The target is a Pseudomonas Rap1a immunity protein domain-containing protein: MKTGLMGAALAGLMWSGAAMAADPSFDGNELLGQCQIYIKLVDGGTARNDAHYDAGECGGFVLGVARSTALYGEFIPIKLKFCTPDTVTNSQLVRIVVKYLKDNPKTLSDNRTVLVWRALLDAYPCK

The starting design is a 91-residue minibinder: SKKLERAFKKLKKNPTNENYIEFLEAMMEFVREVFNEMMEVMEELIADAKAKGSDPALLAMYEQTLGFLKSMKNGLLQALQFLKDQLEASN

The predicted pose of the binder on its target:
């Protein structure tokens, strides 16, 4: 029973092409490097085989933070709430994050979760 | 998940920071359960593909999918933890 539902979800993820795993460094410097590779690949460029992992880590992490709103909904304090458009794509989210990181180089040593959250608040304030 | 359902109902009735923190903790547990289950399925597919000597391209795709699931799980959990920390700091 569960295998069928899980299989459909996993098949959808395998088609995404941006799927990759996380893990060793957690600041904005590492995230910026990974996300620049992501954008290069989305724009039709090429990268070494080992750089595809880094691009996937960027895509997975940014999407995870951005879509977390589906989990906590309207219970978030208003000052922490960002409102992404229904039509936003993962590549758009990554570009927003990259622009924020490049525009704020003195914060690159900060925690990547905080930086992604700030970037989304800056780009997508709720009305 | 029954724990998540109970925490959600409790928060809905009485929206306090304590109930919100309990809800976030239950949500993090739910995210771990769901993503760990999906990762186990991928690990089984990888092991089977290796045992069968499957096409290296298929195996690479499975491993890339496992990596994406790990990163998305981490992004979701980090966002929930960040929100929890903000509520705790506001006391």
């Amino acid at each position: 029973m569960k295998t069928g539902l899980m299989g459909a979800a996993l098949a959808g993820l395998m088609w995404s092409g941006a799927a990759m795993a996380a893990d060793p460094s957690f600041d904005g410097n590492e995230l910026l490097g990974q996300c620049q590779i992501y954008i290069k690949l989305v724009d039709g460029g090429t990268a070494r085989n080992d750089a595809h992992y880094d691009a996937g880590e960027c895509g997975g992490f940014v999407l995870g933070v951005a879509r977390s709103t589906a989990l906590y909904g309207e219970f978030i304090p208003i000052k922490l709430k960002f409102c992404t458009p229904d039509t936003v794509t993962n590549s758009q989210l990554v570009r927003i994050v990259v622009k924020y990181l490049k525009d704020n180089p003195k914060t690159l040593s900060d925690n990547r979760t905080v930086l992604v959250w700030r970037a989304l608040l800056d780009a997508y304030p709720c009305k | 998940s029954k724990k998540l359902e109970r925490a959600f109902k409790k928060l809905k009735k009485n929206p306090t920071n304590e109930n919100y923190i309990e809800f976030l903790e239950a949500m993090m547990e739910f995210v771990r359960e769901v993503f760990n289950e999906m990762m186990e399925v991928m690990e089984e597919l990888i092991a089977d593909a290796k045992a069968k000597g499957s096409d290296p391209a298929l195996l690479a795709m499975y491993e890339q999918t496992l990596g994406f699931l790990k990163s998305m799980k981490n992004g979701l959990l980090q966002a929930l933890q960040f929100l929890k920390d903000q509520l705790e700091a506001s006391n």

The site is mostly helical. One target helix presents a run of glycines (G56, G59, G60, G64) and leads on to L71, Y72 and a loop bearing F75 and I76. The target's R112, T113, V114 and W117 also line the site. Every structure and outcome here reflects a prediction of the interface, not a laboratory measurement.

The first step is F23E, at a binder helix 2 residue that rests against target Y72. Compared with the start, the variant shows about the same predicted affinity, so the start remains the working design. E23 finds no lasting partner, which suggests that the ring's contact is dispensable.

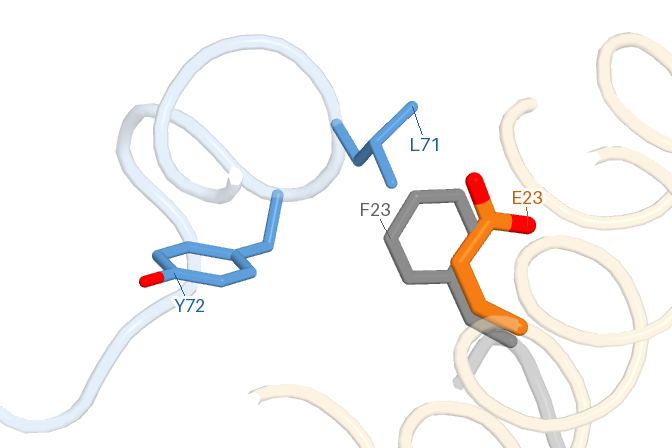
F23E beside target L71 and Y72, with the old side chain gray, the new one orange and target residues blue. Only one of the repeated predictions is pictured each time, with dashes for its possible hydrogen bonds; the text follows the consensus of the predictions, so the two can differ.

Consider G75Q in binder helix 3, where the glycine grazes target F61, G64 and V65. It greatly worsens predicted binding and is dropped. The variant cannot be placed reliably on the target, probably because the helices approach too closely to admit a glutamine.

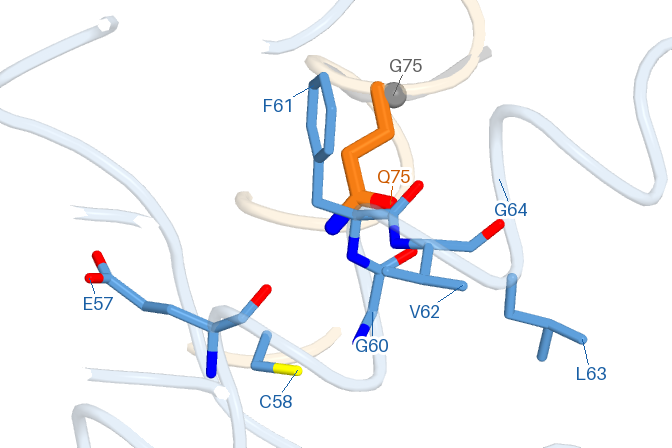
G75Q laid onto the earlier design's pose, near target G60, F61 and G64.

Q78E replaces a helix 3 glutamine lying against target F26 and T113. Of the two designs, the variant is by far the better predicted binder, and it becomes the working design. The pose shifts, and E78 forms a salt bridge with target R112, hydrogen bonds to T113 and contacts F61. Pairing a carboxylate with the arginine likely accounts for the gain.

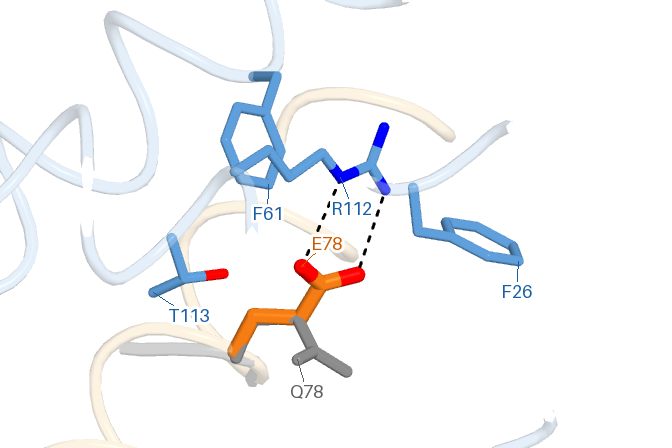
Q78E with target F26, F61, R112 and T113.

Q64G removes a helix 3 side chain that brushes target H52. Relative to the working design, the variant loses predicted affinity, so Q64 stays. The glycine makes only glancing contact with target H52, Y53 and G56. Its low helix propensity may matter, but the contacts offer no clear explanation.

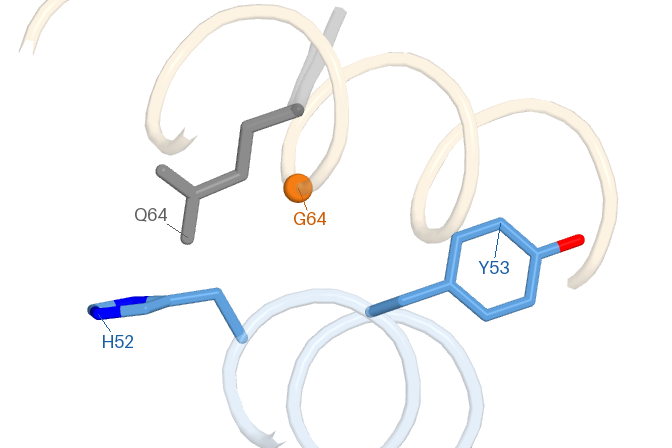
Q64G with target H52 and Y53.

Take Y20E/L83P. In helix 2, Y20 touches target Y72, F75 and I76 and hydrogen bonds to the backbone of Y72 and I76, while L83 in helix 3 leans on that same pair. The substitutions sharply worsen predicted binding, and neither is kept. No dependable pose emerges. Proline may disrupt helix 3 and glutamate may suit the nonpolar patch poorly, but their effects cannot be separated.

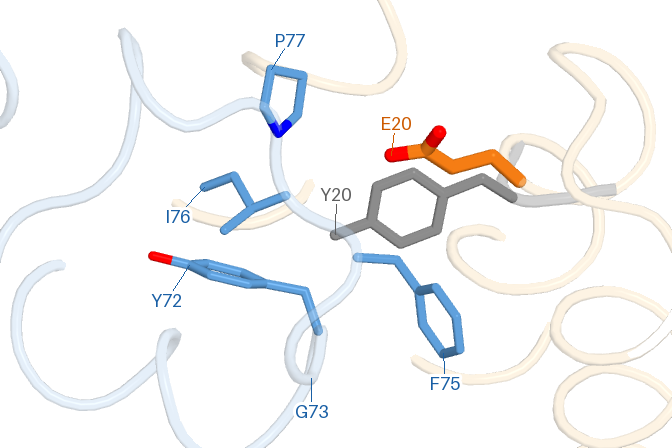
Y20E laid onto the earlier design's pose, near target Y72, F75 and I76.

L11E changes a helix 1 leucine that sits against target F75. Between this variant and the working design, the prediction strongly favors the working design. E11 has no stable target contact, and binder P15 and Y20 lose hold of target F75 and I76 respectively. A charge here probably loosens the nonpolar cluster around the target loop.

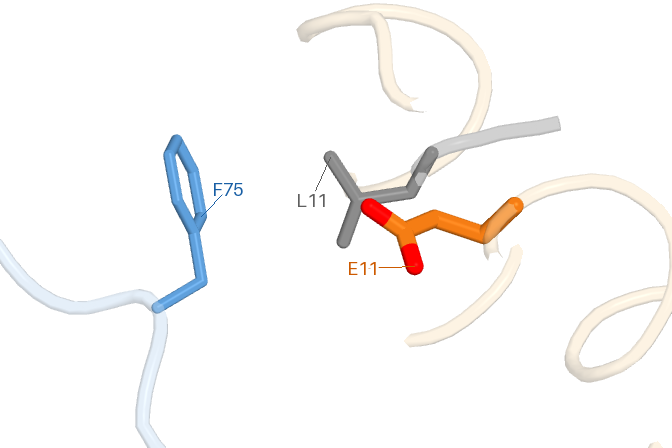
L11E with target F75.

L83Q alters the binder leucine that meets target Y72 and I76. Against the working design, the variant shows a large loss of predicted affinity and is set aside. Q83 still reaches both residues and adds target W117, while binder Y20 parts from target I76. The likely cost is placing a polar amide among hydrophobic side chains.

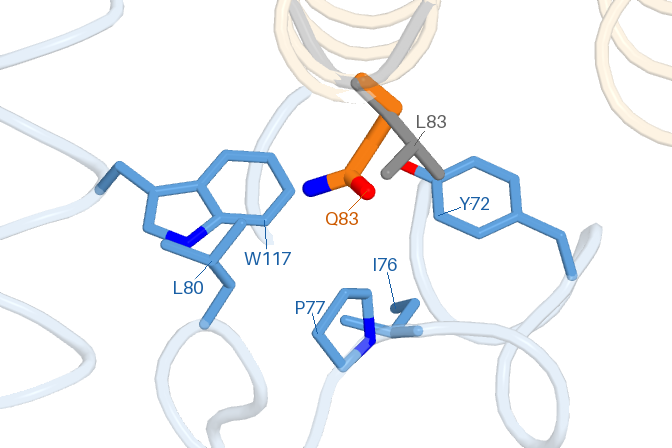
L83Q near target Y72, I76 and W117, with the old binder laid onto the new pose.

Next is F82Y, which adds a hydroxyl to a helix 3 ring lying on target V114 and W117. It makes predicted binding much worse, and F82 stays. The pose shifts: Y82 keeps only target W117, and binder P15 and Y20 give up contacts with the target loop. The hydroxyl may be hard to accommodate as this particular design sits.

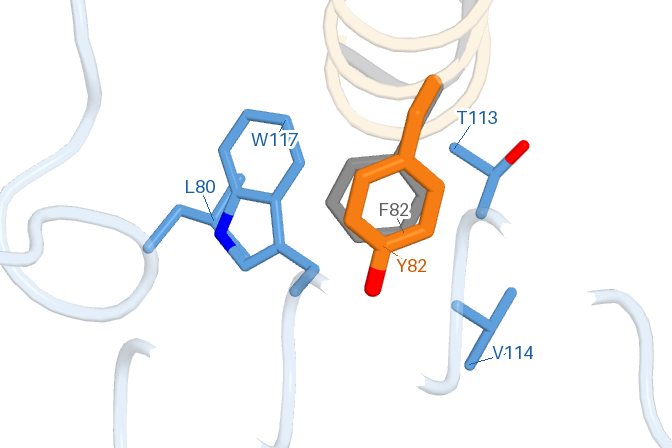
F82Y near target V114 and W117, with the old binder laid onto the new pose.

S71G removes a helix 3 side chain at a position that touches target E57 and G60 and hydrogen bonds to the E57 backbone. The better predicted binder, by a wide margin, is the variant, which becomes the working design. Binder G71 and G67 make backbone hydrogen bonds with target F61 and E57 respectively, and binder A60 and L66 reach target H52 and Y53. Glycine apparently lets the helix settle closer to the target's glycine-rich face.

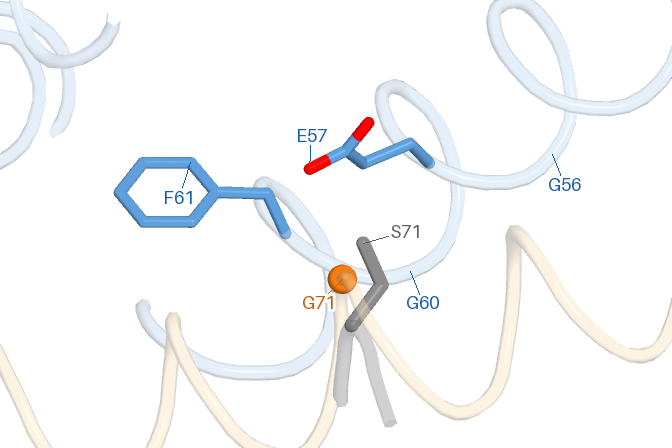
S71G with target G56, E57, G60 and F61.

G71A adds a methyl group to that glycine, whose backbone bonds to target F61. Compared with the working design, the variant shows lower predicted affinity, so G71 is retained. A71 presses on target E57 and G60, and the contacts just gained by binder A60, L66 and G67 disappear. Like serine, alanine seems to hold the helices apart.

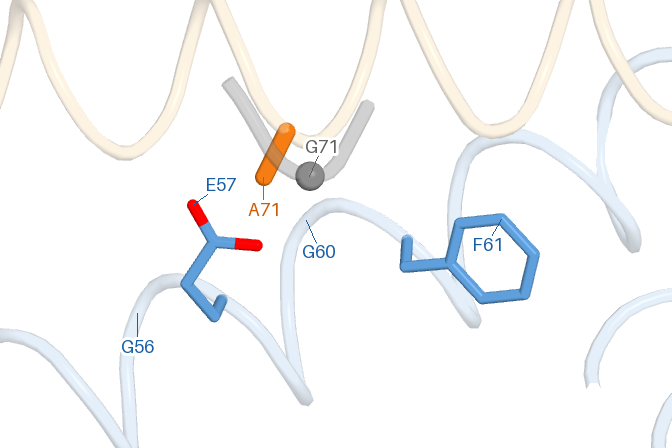
G71A with target G56, E57, G60 and F61.

Consider Y20F/L80S. Binder Y20 now touches target Y72 and F75 and hydrogen bonds to the Y72 backbone, while the binder's L80, in helix 3, contacts target L71 and Y72. The pair improves predicted binding and is carried forward. F20 keeps the ring contacts without the hydrogen bond, S80 hydrogen bonds to target Y72, and binder K12 gains a salt bridge with target E74. A better fit around target Y72 is plausible, though neither substitution can be credited alone.

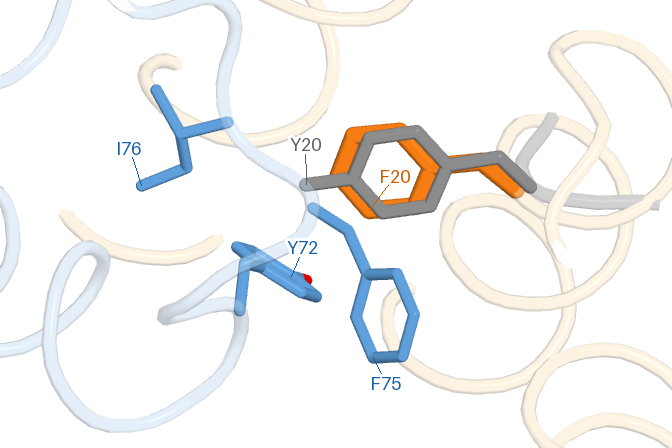
Y20F near target Y72, F75 and I76, with the old binder laid onto the new pose.

F8V shrinks a helix 1 residue that only skims target F75. Neither design is clearly the better predicted binder, and F8 stays. V8 makes no persistent target contact and the salt bridge from binder K12 is lost, suggesting that neither interaction contributes much.

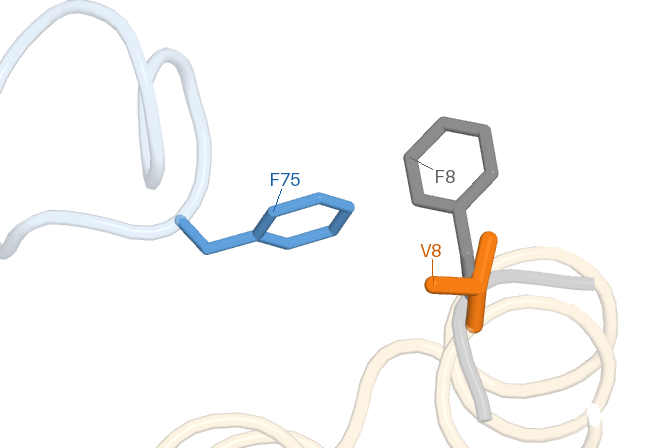
F8V with target F75.

Q86I changes a residue near the end of helix 3 that rests on the target's L80. The variant shows essentially no change in predicted affinity and is not adopted. Isoleucine touches the same leucine, so extra hydrophobicity seems to add little here.

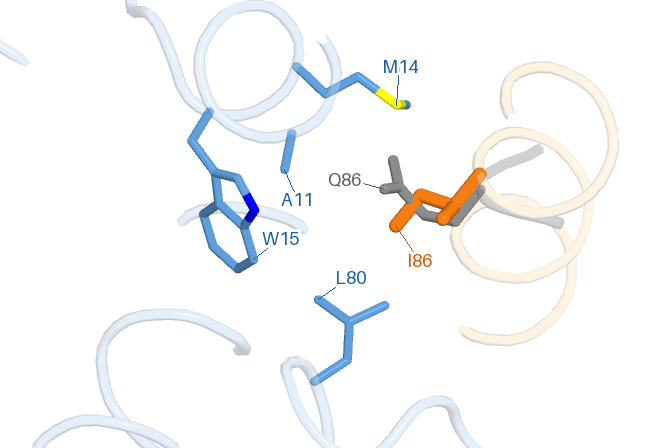
Q86I with target A11, M14, W15 and L80.

Now take F82Y on the present working design, where F82 contacts target L80, V114 and W117. It leaves predicted binding about where it was, and F82 is kept. Y82 preserves all those contacts. The contrast with the earlier step suggests that tolerance for the hydroxyl depends on the rest of the interface.

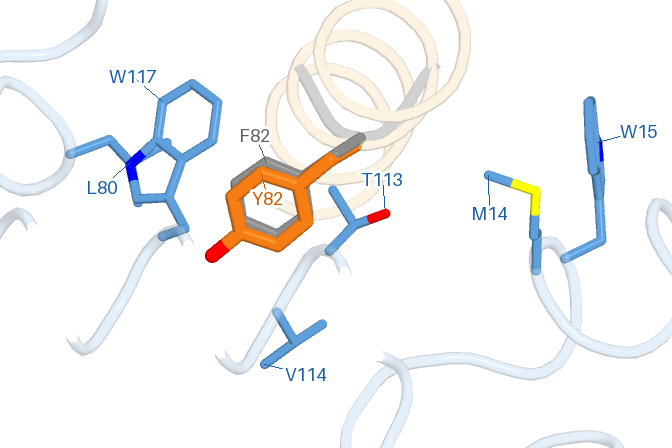
F82Y with target L80, T113, V114 and W117.

L24R/E78Y replaces a helix 2 leucine touching target Y72 and the glutamate engaging target F61, R112 and T113. Of the two designs, the working design is the better predicted binder and stands. R24 still meets target Y72, while Y78 lies on target F26 and T113 without the salt bridge or hydrogen bond. Losing those is a likely cause, although R24 may share the blame.

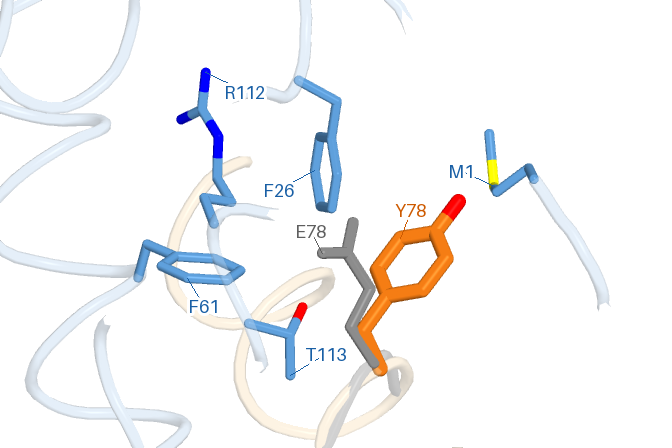
E78Y with target F26, F61, R112 and T113.

E63Q/Q64G alters neighbors in helix 3: E63 grazes target H52 and Y53, and Q64 now hydrogen bonds to that histidine. Predicted affinity is about level with the working design, which is retained. Both new residues touch the target only lightly. Q64G alone was costly earlier, and the contacts do not reveal whether E63Q or the intervening substitutions make the difference.

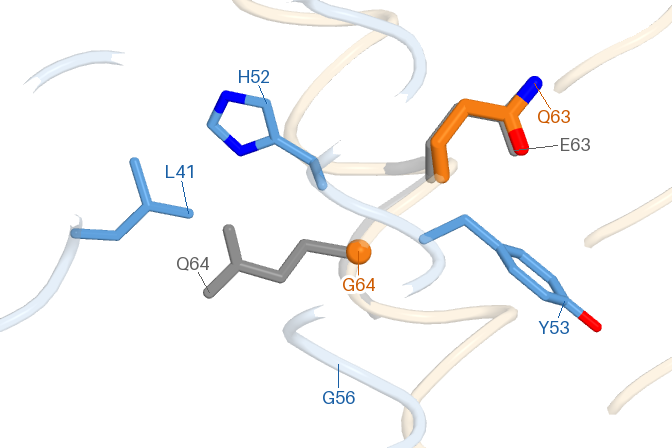
E63Q/Q64G with target L41, H52, Y53 and G56.

Consider N74E, at a helix 3 residue in faint contact with target E57, F61 and R112. It has little effect on predicted binding and is left out. The new glutamate forms a salt bridge with target R112, and binder K70 forms one with target E57. The glutamate also sits near E57, so repulsion may cancel the benefit.

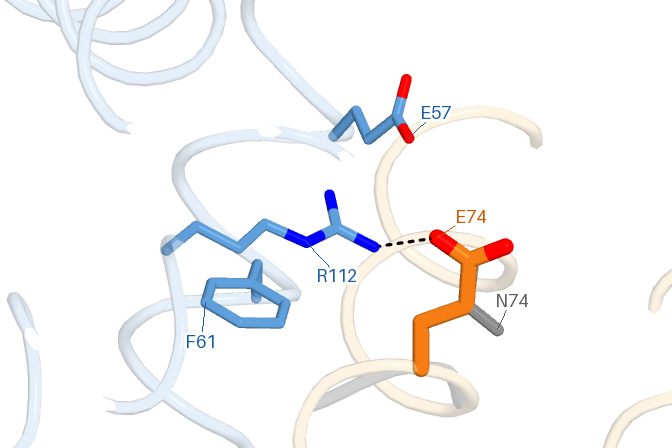
N74E with target E57, F61 and R112.

The best design overall carries Y20F/S71G/Q78E/L80S, has a confidently modelled interface and is predicted to bind far better than the start: SKKLERAFKKLKKNPTNENFIEFLEAMMEFVREVFNEMMEVMEELIADAKAKGSDPALLAMYEQTLGFLKGMKNGLLEASQFLKDQLEASN

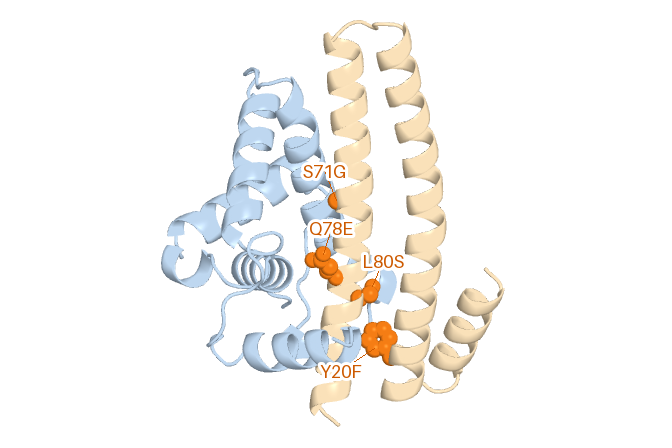
The whole final complex, with the target pale blue, the binder pale orange and side chains that differ from the start as orange spheres.

The predictions favor a binder whose helix 3 lies close against the target's glycine-rich helix, with glycine at binder positions 71 and 75. They favor glutamate at 78, facing target R112 and T113, and nonpolar leucines at 11 and 83, covering target F75, Y72 and I76. Binder F20 and S80 help as a pair, while F82 and Q64 are the safer choices at positions whose tolerance varies with context. Binder positions 8, 23, 74 and 86 each accept the one substitution tried. The changes to avoid are added bulk where the helices meet, charge or polarity at 11 and 83, and probably loss of the acid at 78 or a proline within helix 3.